# Minibinder design against a RusA family endodeoxyribonuclease

The target was a RusA family crossover junction endodeoxyribonuclease from Pseudomonadota.

Target sequence: MNKITLPYPAPALMPNRKHGHHWATTQQAKAKARQEAYLLSGSLKYTGGGLKITFYTPDNRKRDLDNLLAAMKPALDGMAQAIGVDDALFDEIHLKKTKAQNKAAARVEIELLSG

Starting binder sequence: NRERKRRKVREYKRMIRRFRRFLDRHEDEDDEDFAEARAKMEIFLILASQLLDAIDENDDEILEDGSEAFEFLEYLFEEILRYFRKLIDFLRNR

Predicted structure:
């Protein structure tokens, strides 16, 4: 298996802090995202390539891909732990975003590329 | 025990197949509220299927240590059932 689906990042994980979140809430969101991605990634097979990350966004608001990637950092840590890969995973990262069919369909898909 | 957990995994897999057949039978429903509940149920079904695959591939570790994976799986199925009931209620009231 080379592809998984993960939940769309919680708002507390987004780097923009104009409406700051409580520190404990942000740490809970990080821990939850890391653990869920770790458990969901147990069937992934890493073959030495990079990543493709597709964000299915909940609406048409403009969203910076770099902020979305930053919000995924805890989940990516959990995935890397599950597949036993430290630094080699990041030679190449492809980012894409597209609008989900509706708000409830928002999600993230991660594909491990062939090495 | 490990055999009870393996039986539970098989039961969850059968439930996923039944829920997917249900969604397939109603794929032409265009109502906005139905589509939202369907989308949530579909995502939770995907997440549950991925977790079950992970459990199958790591069963000696997960079944022995097991509580976190099964707690997450139980949560996912509670959510699947919640959205399934919403879909059934919609169909009943239409």
């Amino acid at each position: 298996m080379n592809k998984i689906t993960l939940p769309y990042p919680a708002p507390a994980l987004m780097p923009n802090r104009k409406h700051g979140h409580h520190w404990a809430t942000t740490q809970q969101a990080k821990a939850k995202a890391r653990q869920e991605a770790y458990l969901l990634s147990g069937s992934l097979k890493y073959t030495g390539g990079g990543l493709k990350i597709t964000f299915y966004t909940p609406d048409n608001r403009k969203r910076d891909l770099d902020n979305l990637l930053a919000a995924m950092k805890p989940a990516l840590d959990g995935m890397a732990q599950a597949i036993g890969v430290d630094d080699a995973l990041f030679d190449e990262i492809h980012l894409k975003k597209t609008k989900a069919q509706n708000k409830a369909a928002a999600r993230v898909e991660i594909e491990l590329l062939s090495g | 025990n490990r055999e009870r957990k393996r039986r539970k995994v098989r039961e969850y897999k059968r439930m996923i197949r039944r829920f997917r057949r249900f969604l397939d039978r109603h794929e032409d429903e265009d109502d906005e509220d139905f589509a939202e509940a369907r989308a949530k149920m579909e995502i939770f079904l995907i997440l549950a299927s991925q977790l079950l695959d992970a459990i199958d591939e790591n069963d000696d570790e997960i079944l022995e240590d097991g509580s976190e994976a099964f707690e997450f799986l139980e949560y996912l199925f509670e959510e699947i059932l919640r959205y399934f009931r919403k879909l059934i209620d919609f169909l009943r009231n239409r």

All structures were computed rather than measured, and every verdict on binding was a prediction drawn from scoring a modeled interface.

## 1. E68R

E68R was predicted to be neutral, so the starting design remained the current lead. Glu68, in binder helix 3, had hydrogen-bonded to target Gln35, whereas arginine only grazed target Gln35 and Leu39. Neither that bond nor the negative charge appeared essential.

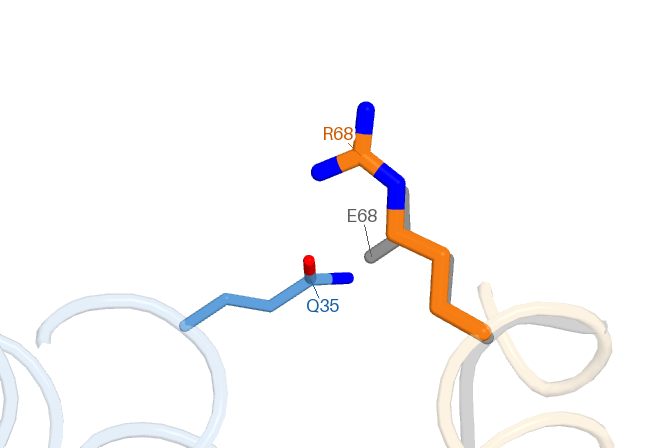
E68R beside target Gln35, with the old side chain in gray, the new one in orange and the target in blue. Here and below, any dashes link polar atoms that lie close in one sampled model; the description keeps to bonds found in a majority of the models.

## 2. E64G

Predicted affinity was essentially unchanged by E64G, which was not kept. This binder loop position made no lasting contact with the target as either glutamate or glycine, consistent with a side chain that contributed little to the interface.

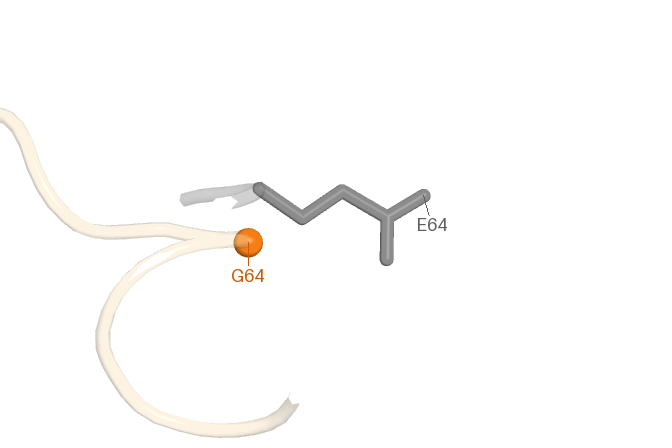
E64G, with no target residue near enough to be drawn.

## 3. F72H

F72H gave a far poorer predicted binder and was discarded. From binder helix 3, Phe72 had rested against target Glu36, Leu39 and Leu40. Histidine lost the contact with Leu40 while keeping the others. Its smaller, more polar ring was probably a poor cover for the hydrophobic leucines.

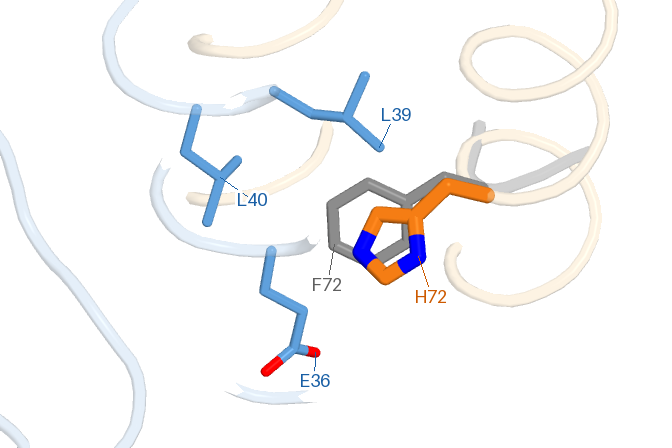
F72H with target Glu36, Leu39 and Leu40.

## 4. K40F + E57M

The predicted effect of K40F + E57M was negative, and neither helix 2 substitution was kept. Phenylalanine met target Ala104 as lysine had. Methionine stayed against target Ser43 but could not reproduce the salt bridge from binder Glu57 to target Lys45. Binder Ala39 also lost target Ala105, and binder Asp53 and Ala54 lost their backbone hydrogen bonds to target Ser43. The missing charge pair was a plausible cause, although neither substitution was tested alone.

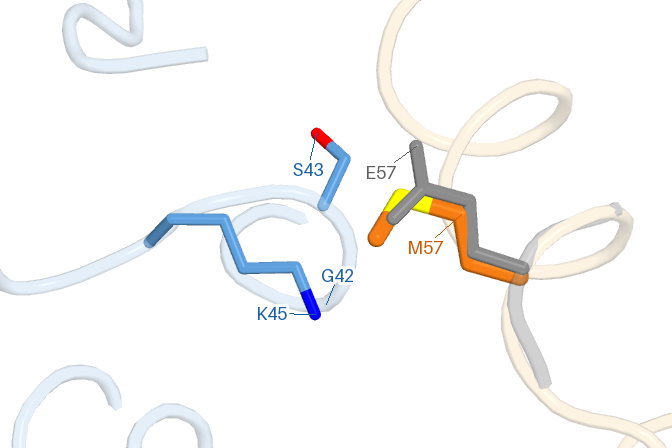
E57M with target Gly42, Ser43 and Lys45.

## 5. L51Q

L51Q was predicted to be strongly deleterious and was rejected. Leu51, in binder helix 2, had made a nonpolar contact with target Leu39. The mutant could not be placed reliably on the target, so its contacts were unknown. A polar amide likely suited this hydrophobic surface badly.

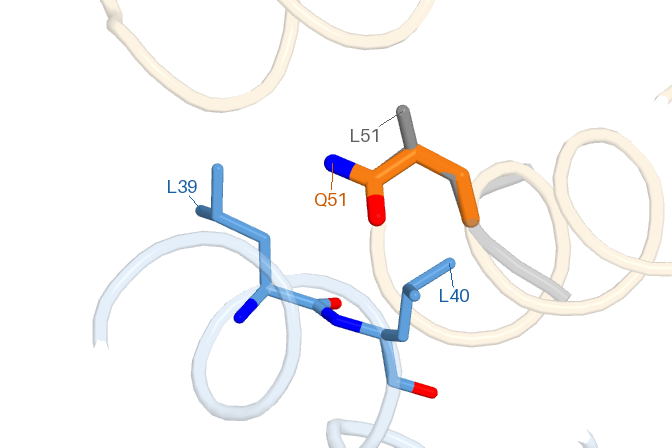
L51Q laid onto the earlier design's pose, with target Leu39 and Leu40.

## 6. L47K

With L47K, predicted affinity was much lower, and the current lead stood. Leu47, in binder helix 2, had spanned target Thr5, Pro7 and Leu40, linking the target's N-terminal segment to its helix. No dependable binding arrangement emerged with lysine, perhaps because a charge was costly to bury there.

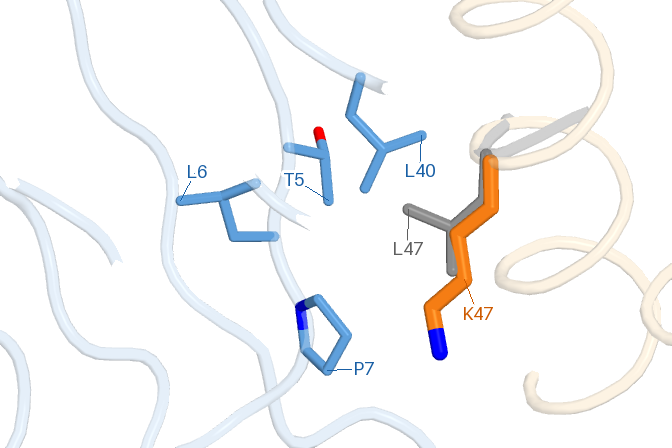
L47K laid onto the earlier design's pose, with target Thr5, Leu6, Pro7 and Leu40.

## 7. L51Q + A69M

L51Q + A69M was far inferior by the score and was dropped. Binder Leu51 had sat against target Leu39, which Ala69 in binder helix 3 only brushed. The mutant's placement was uncertain, as with L51Q alone. Methionine therefore offered no rescue, though its own effect could not be separated.

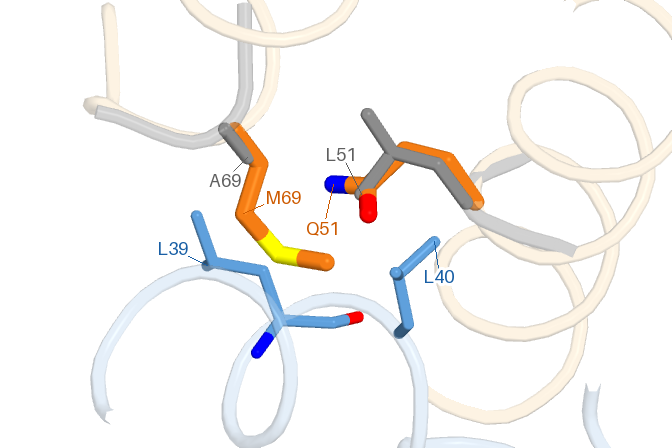
L51Q + A69M with target Leu39 and Leu40.

## 8. Q50R + E68R

Q50R + E68R had a strongly negative predicted effect and was not adopted. Gln50, in binder helix 2, had lain along target Ile4 and Thr5 and hydrogen-bonded to the Thr5 backbone, while binder Glu68 had bonded to target Gln35. The mutant yielded no trustworthy complex. Since E68R alone had been neutral, Q50R was the likelier cause: the longer, charged arginine may have fitted the target strand less well than an amide.

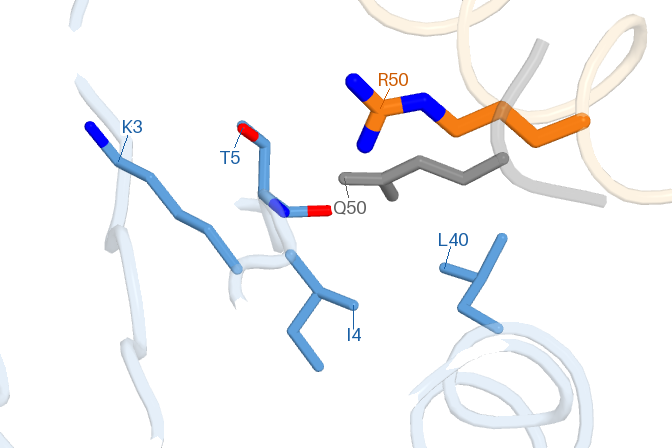
Q50R with target Lys3, Ile4, Thr5 and Leu40.

## 9. D53V

D53V was about level with the current lead by the score and did not replace it. Asp53, late in binder helix 2, had made a backbone hydrogen bond to target Ser43; valine merely skimmed target Met1 and Ser43. The neighboring bond from binder Ala54 also disappeared, suggesting that these backbone bonds were dispensable.

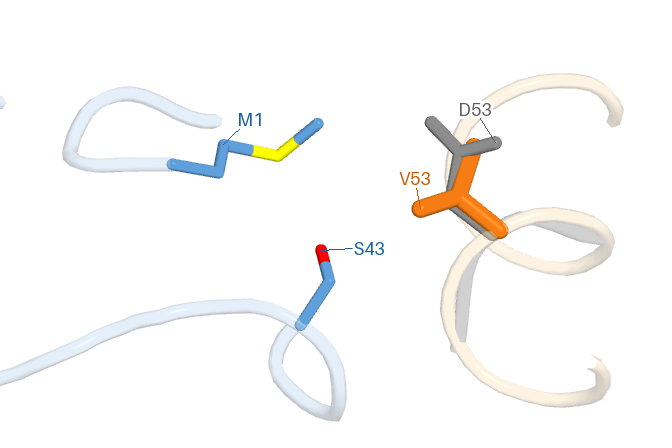
D53V with target Met1 and Ser43.

## 10. D53P

D53P made a poorer predicted binder and was set aside. Like valine, proline traded the backbone bond to target Ser43 for a faint contact. This time, however, binder Glu57 also lost target Ser43 and Lys45, and binder Asn58 lost its hydrogen bond to the backbone of target Gly42. Proline lacks a backbone amide hydrogen and may have distorted the end of helix 2, displacing the residues beyond it.

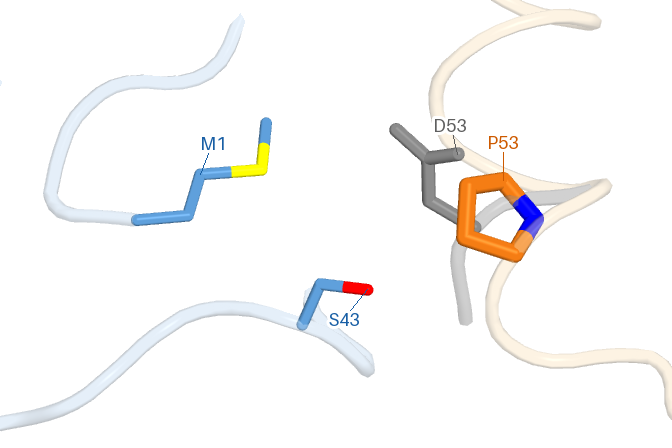
D53P with target Met1 and Ser43.

## 11. I46M

Predicted affinity was lower for I46M, so isoleucine stayed. Either side chain reached target Thr5 from binder helix 2, but in the mutant, binder Leu47 no longer did. The stiffer, branched isoleucine may have supported a closer fit to the strand than flexible methionine.

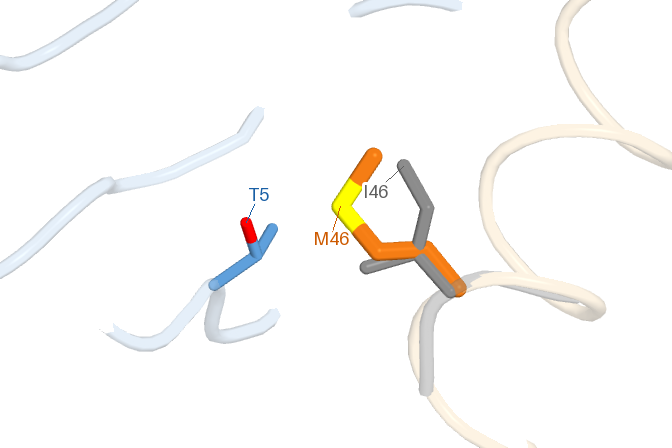
I46M with target Thr5.

## 12. I43A + E68L

I43A + E68L was predicted to be highly deleterious and was discarded. Ile43, in binder helix 2, had leaned on target Ala105, and binder Glu68 had bonded to target Gln35. The mutant's position on the target was unresolved. Lost hydrophobic bulk at position 43 seemed a reasonable explanation, given that position 68 had tolerated arginine, but leucine there was never tested alone.

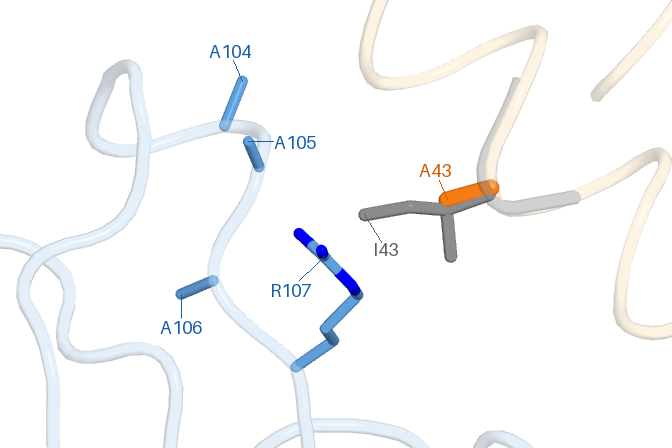
I43A laid onto the earlier design's pose, with target Ala104, Ala105, Ala106 and Arg107.

## 13. K40E + Q50F

K40E + Q50F was a much poorer predicted binder, leaving the current lead in place. Binder Lys40 had contacted target Ala104, and binder Gln50 had engaged target Ile4 and Thr5. No reliable complex was obtained for the mutant. A phenyl ring could not supply glutamine's hydrogen bond to the strand, although the charge reversal at position 40 may also have contributed.

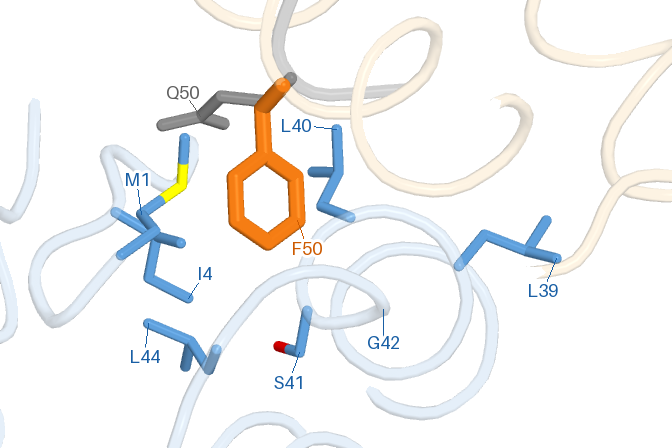
Q50F laid onto the earlier design's pose, with target residues including Met1, Ile4, Leu39 and Leu40.

## 14. E61F

E61F was predicted to be beneficial, and this mutant became the current lead. Glu61, in the binder loop between helices 2 and 3, had made no persistent target contact. Phenylalanine settled against target Tyr38 and Leu39, probably extending the nonpolar interface over a surface that offered glutamate little.

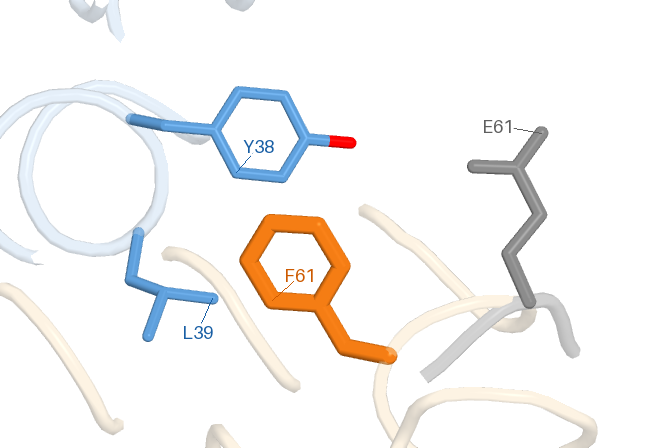
E61F with target Tyr38 and Leu39, the old binder laid onto the new pose.

## 15. A54P

A54P was far inferior to the current lead by the score and was rejected. Ala54, in binder helix 2, had touched target Gly42 and made a backbone hydrogen bond to target Ser43; proline kept only the Gly42 contact. Binder Glu57 lost target Ser43 and Lys45, and binder Asn58 lost its bond to target Gly42. The same losses had followed D53P, again suggesting a distorted helix end.

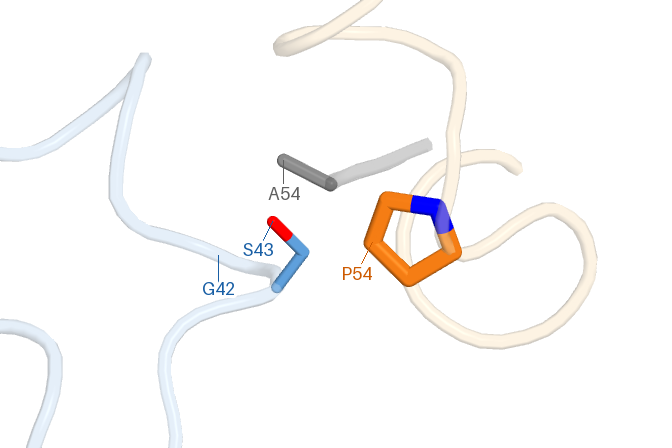
A54P with target Gly42 and Ser43, the old binder laid onto the new pose.

## 16. L51D

The predicted effect of L51D was strongly negative, and leucine was retained. With aspartate replacing the side chain that had met target Leu39, the binder had no well-defined placement. Together with L51Q, this implied that position 51 needed a hydrophobic residue, as polar groups are costly to strip of water.

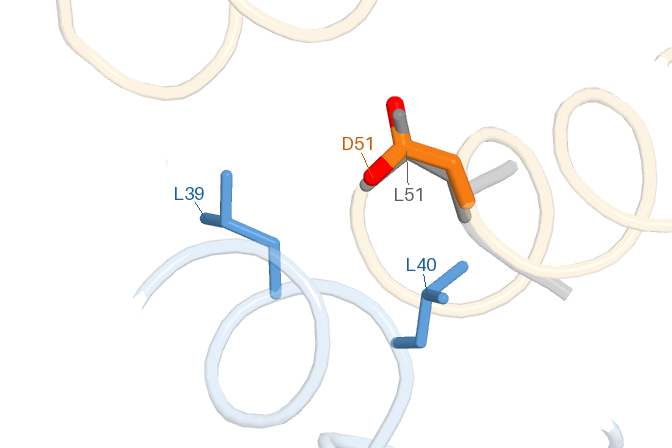
L51D with target Leu39 and Leu40.

## 17. E68R + A69K

E68R + A69K had lower predicted affinity and was not carried forward. The hydrogen bond from binder Glu68 to target Gln35 was gone, and both new helix 3 side chains pressed against target Leu39, which binder Ala69 had scarcely reached. Binder Asp65 gained a hydrogen bond and close contact with target Tyr38, but binder Phe61 lost target Tyr38 and Leu39. The long side chains may have crowded out the ring. E68R had been neutral only before Phe61 was present, so A69K could not be blamed alone.

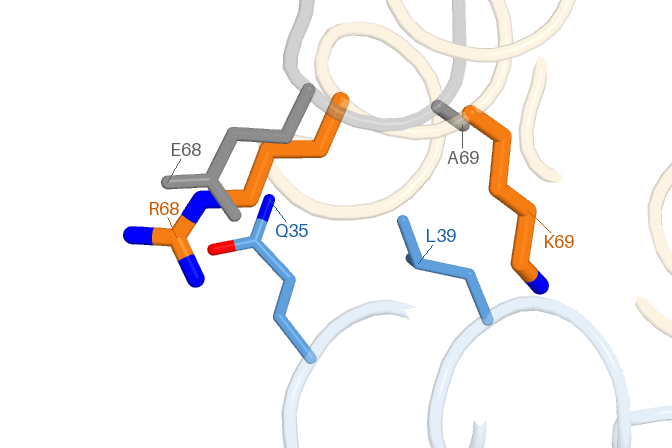
E68R + A69K with target Gln35 and Leu39.

## 18. A39S + A54G

A39S + A54G was a better predicted binder and took over as the current lead. In binder helix 2, Ser39 preserved alanine's contacts with target Ala104 and Ala105 and added a hydrogen bond to target Asn102. Binder Gly54 only grazed target Gly42 and Ser43, giving up alanine's closer contact and backbone bond. Binder Phe61 gained target Gly42, while binder Leu47 lost target Pro7. Either the new hydroxyl or the room left by glycine could have helped; no mutant separated them.

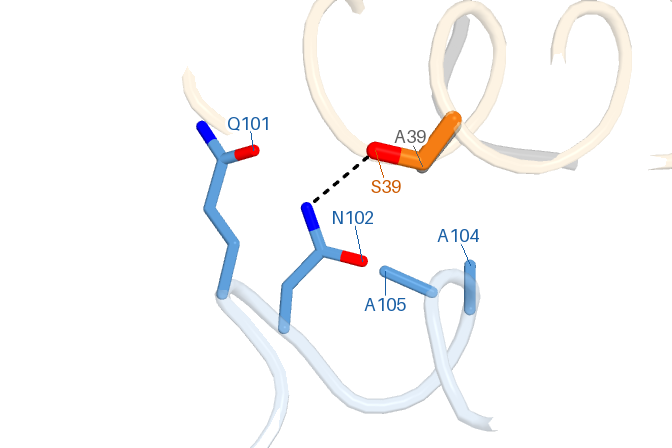
A39S with target Gln101, Asn102, Ala104 and Ala105.

## 19. D33E + L87A

D33E + L87A was predicted to be neutral, and neither substitution was kept. Binder positions 33, in helix 2, and 87, in helix 3, lacked stable target contacts before and after. Binder Glu36 lost its contact with target Asn102 at no evident cost.

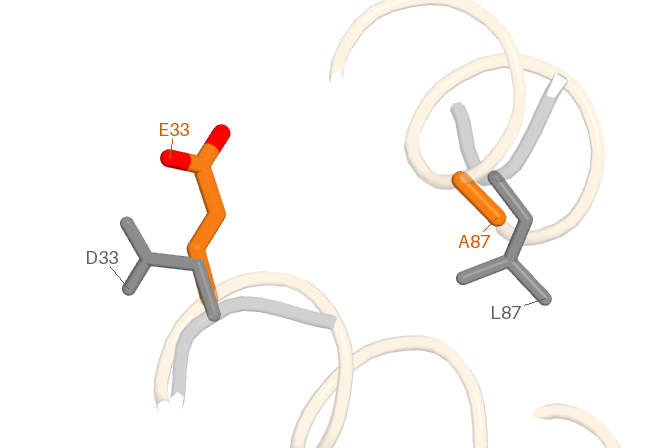
D33E + L87A, with no target residue near enough to be drawn.

## Final design

The best design overall was mutant 18, carrying A39S + A54G + E61F. It was a far better predicted binder than the starting design, and its interface was modeled with confidence.

Final binder sequence: NRERKRRKVREYKRMIRRFRRFLDRHEDEDDEDFAEARSKMEIFLILASQLLDGIDENDDFILEDGSEAFEFLEYLFEEILRYFRKLIDFLRNR

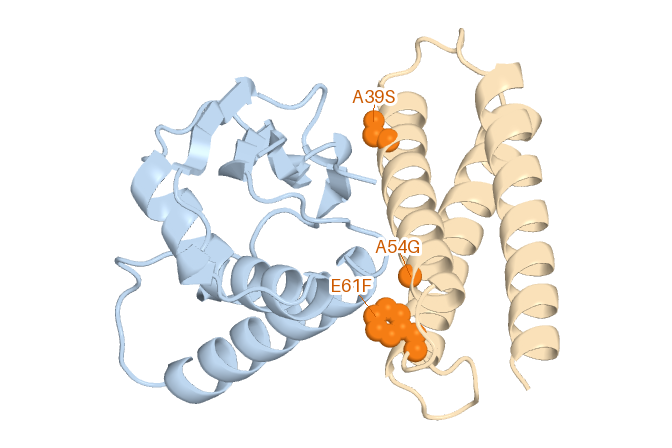
The whole final complex, with the target in pale blue, the binder in pale orange and the side chains changed by A39S + A54G + E61F as orange spheres.

## What the predictions favored

The predictions favored hydrophobic cover for target Tyr38, Leu39 and Leu40. The binder supplied it through leucines at positions 47 and 51 and phenylalanines at 61 and 72. Phe61 was the only substitution that raised predicted affinity when tested alone.

Along the target strand at Ile4 and Thr5, the preferred binder residues were branched Ile46 and Gln50, whose amide bonded to the backbone. Near target Asn102, Ala105 and Arg107, the best design used a small hydrogen-bonding Ser39 and a bulky, nonpolar Ile43. At the target loop from Gly42 to Lys45, it used a small residue at position 54, acidic Glu57 for the salt bridge and Asn58 for a bond to the backbone. Support for Ser39, Ile43, Gln50, Gly54 and Glu57 came from paired substitutions, and support for Asn58 from contacts alone.

The binder changes to avoid, by these predictions, were polar or charged residues at positions 47, 51 and 72, methionine at 46, proline at 53 or 54, and long basic side chains at 68 and 69 together when Phe61 was present.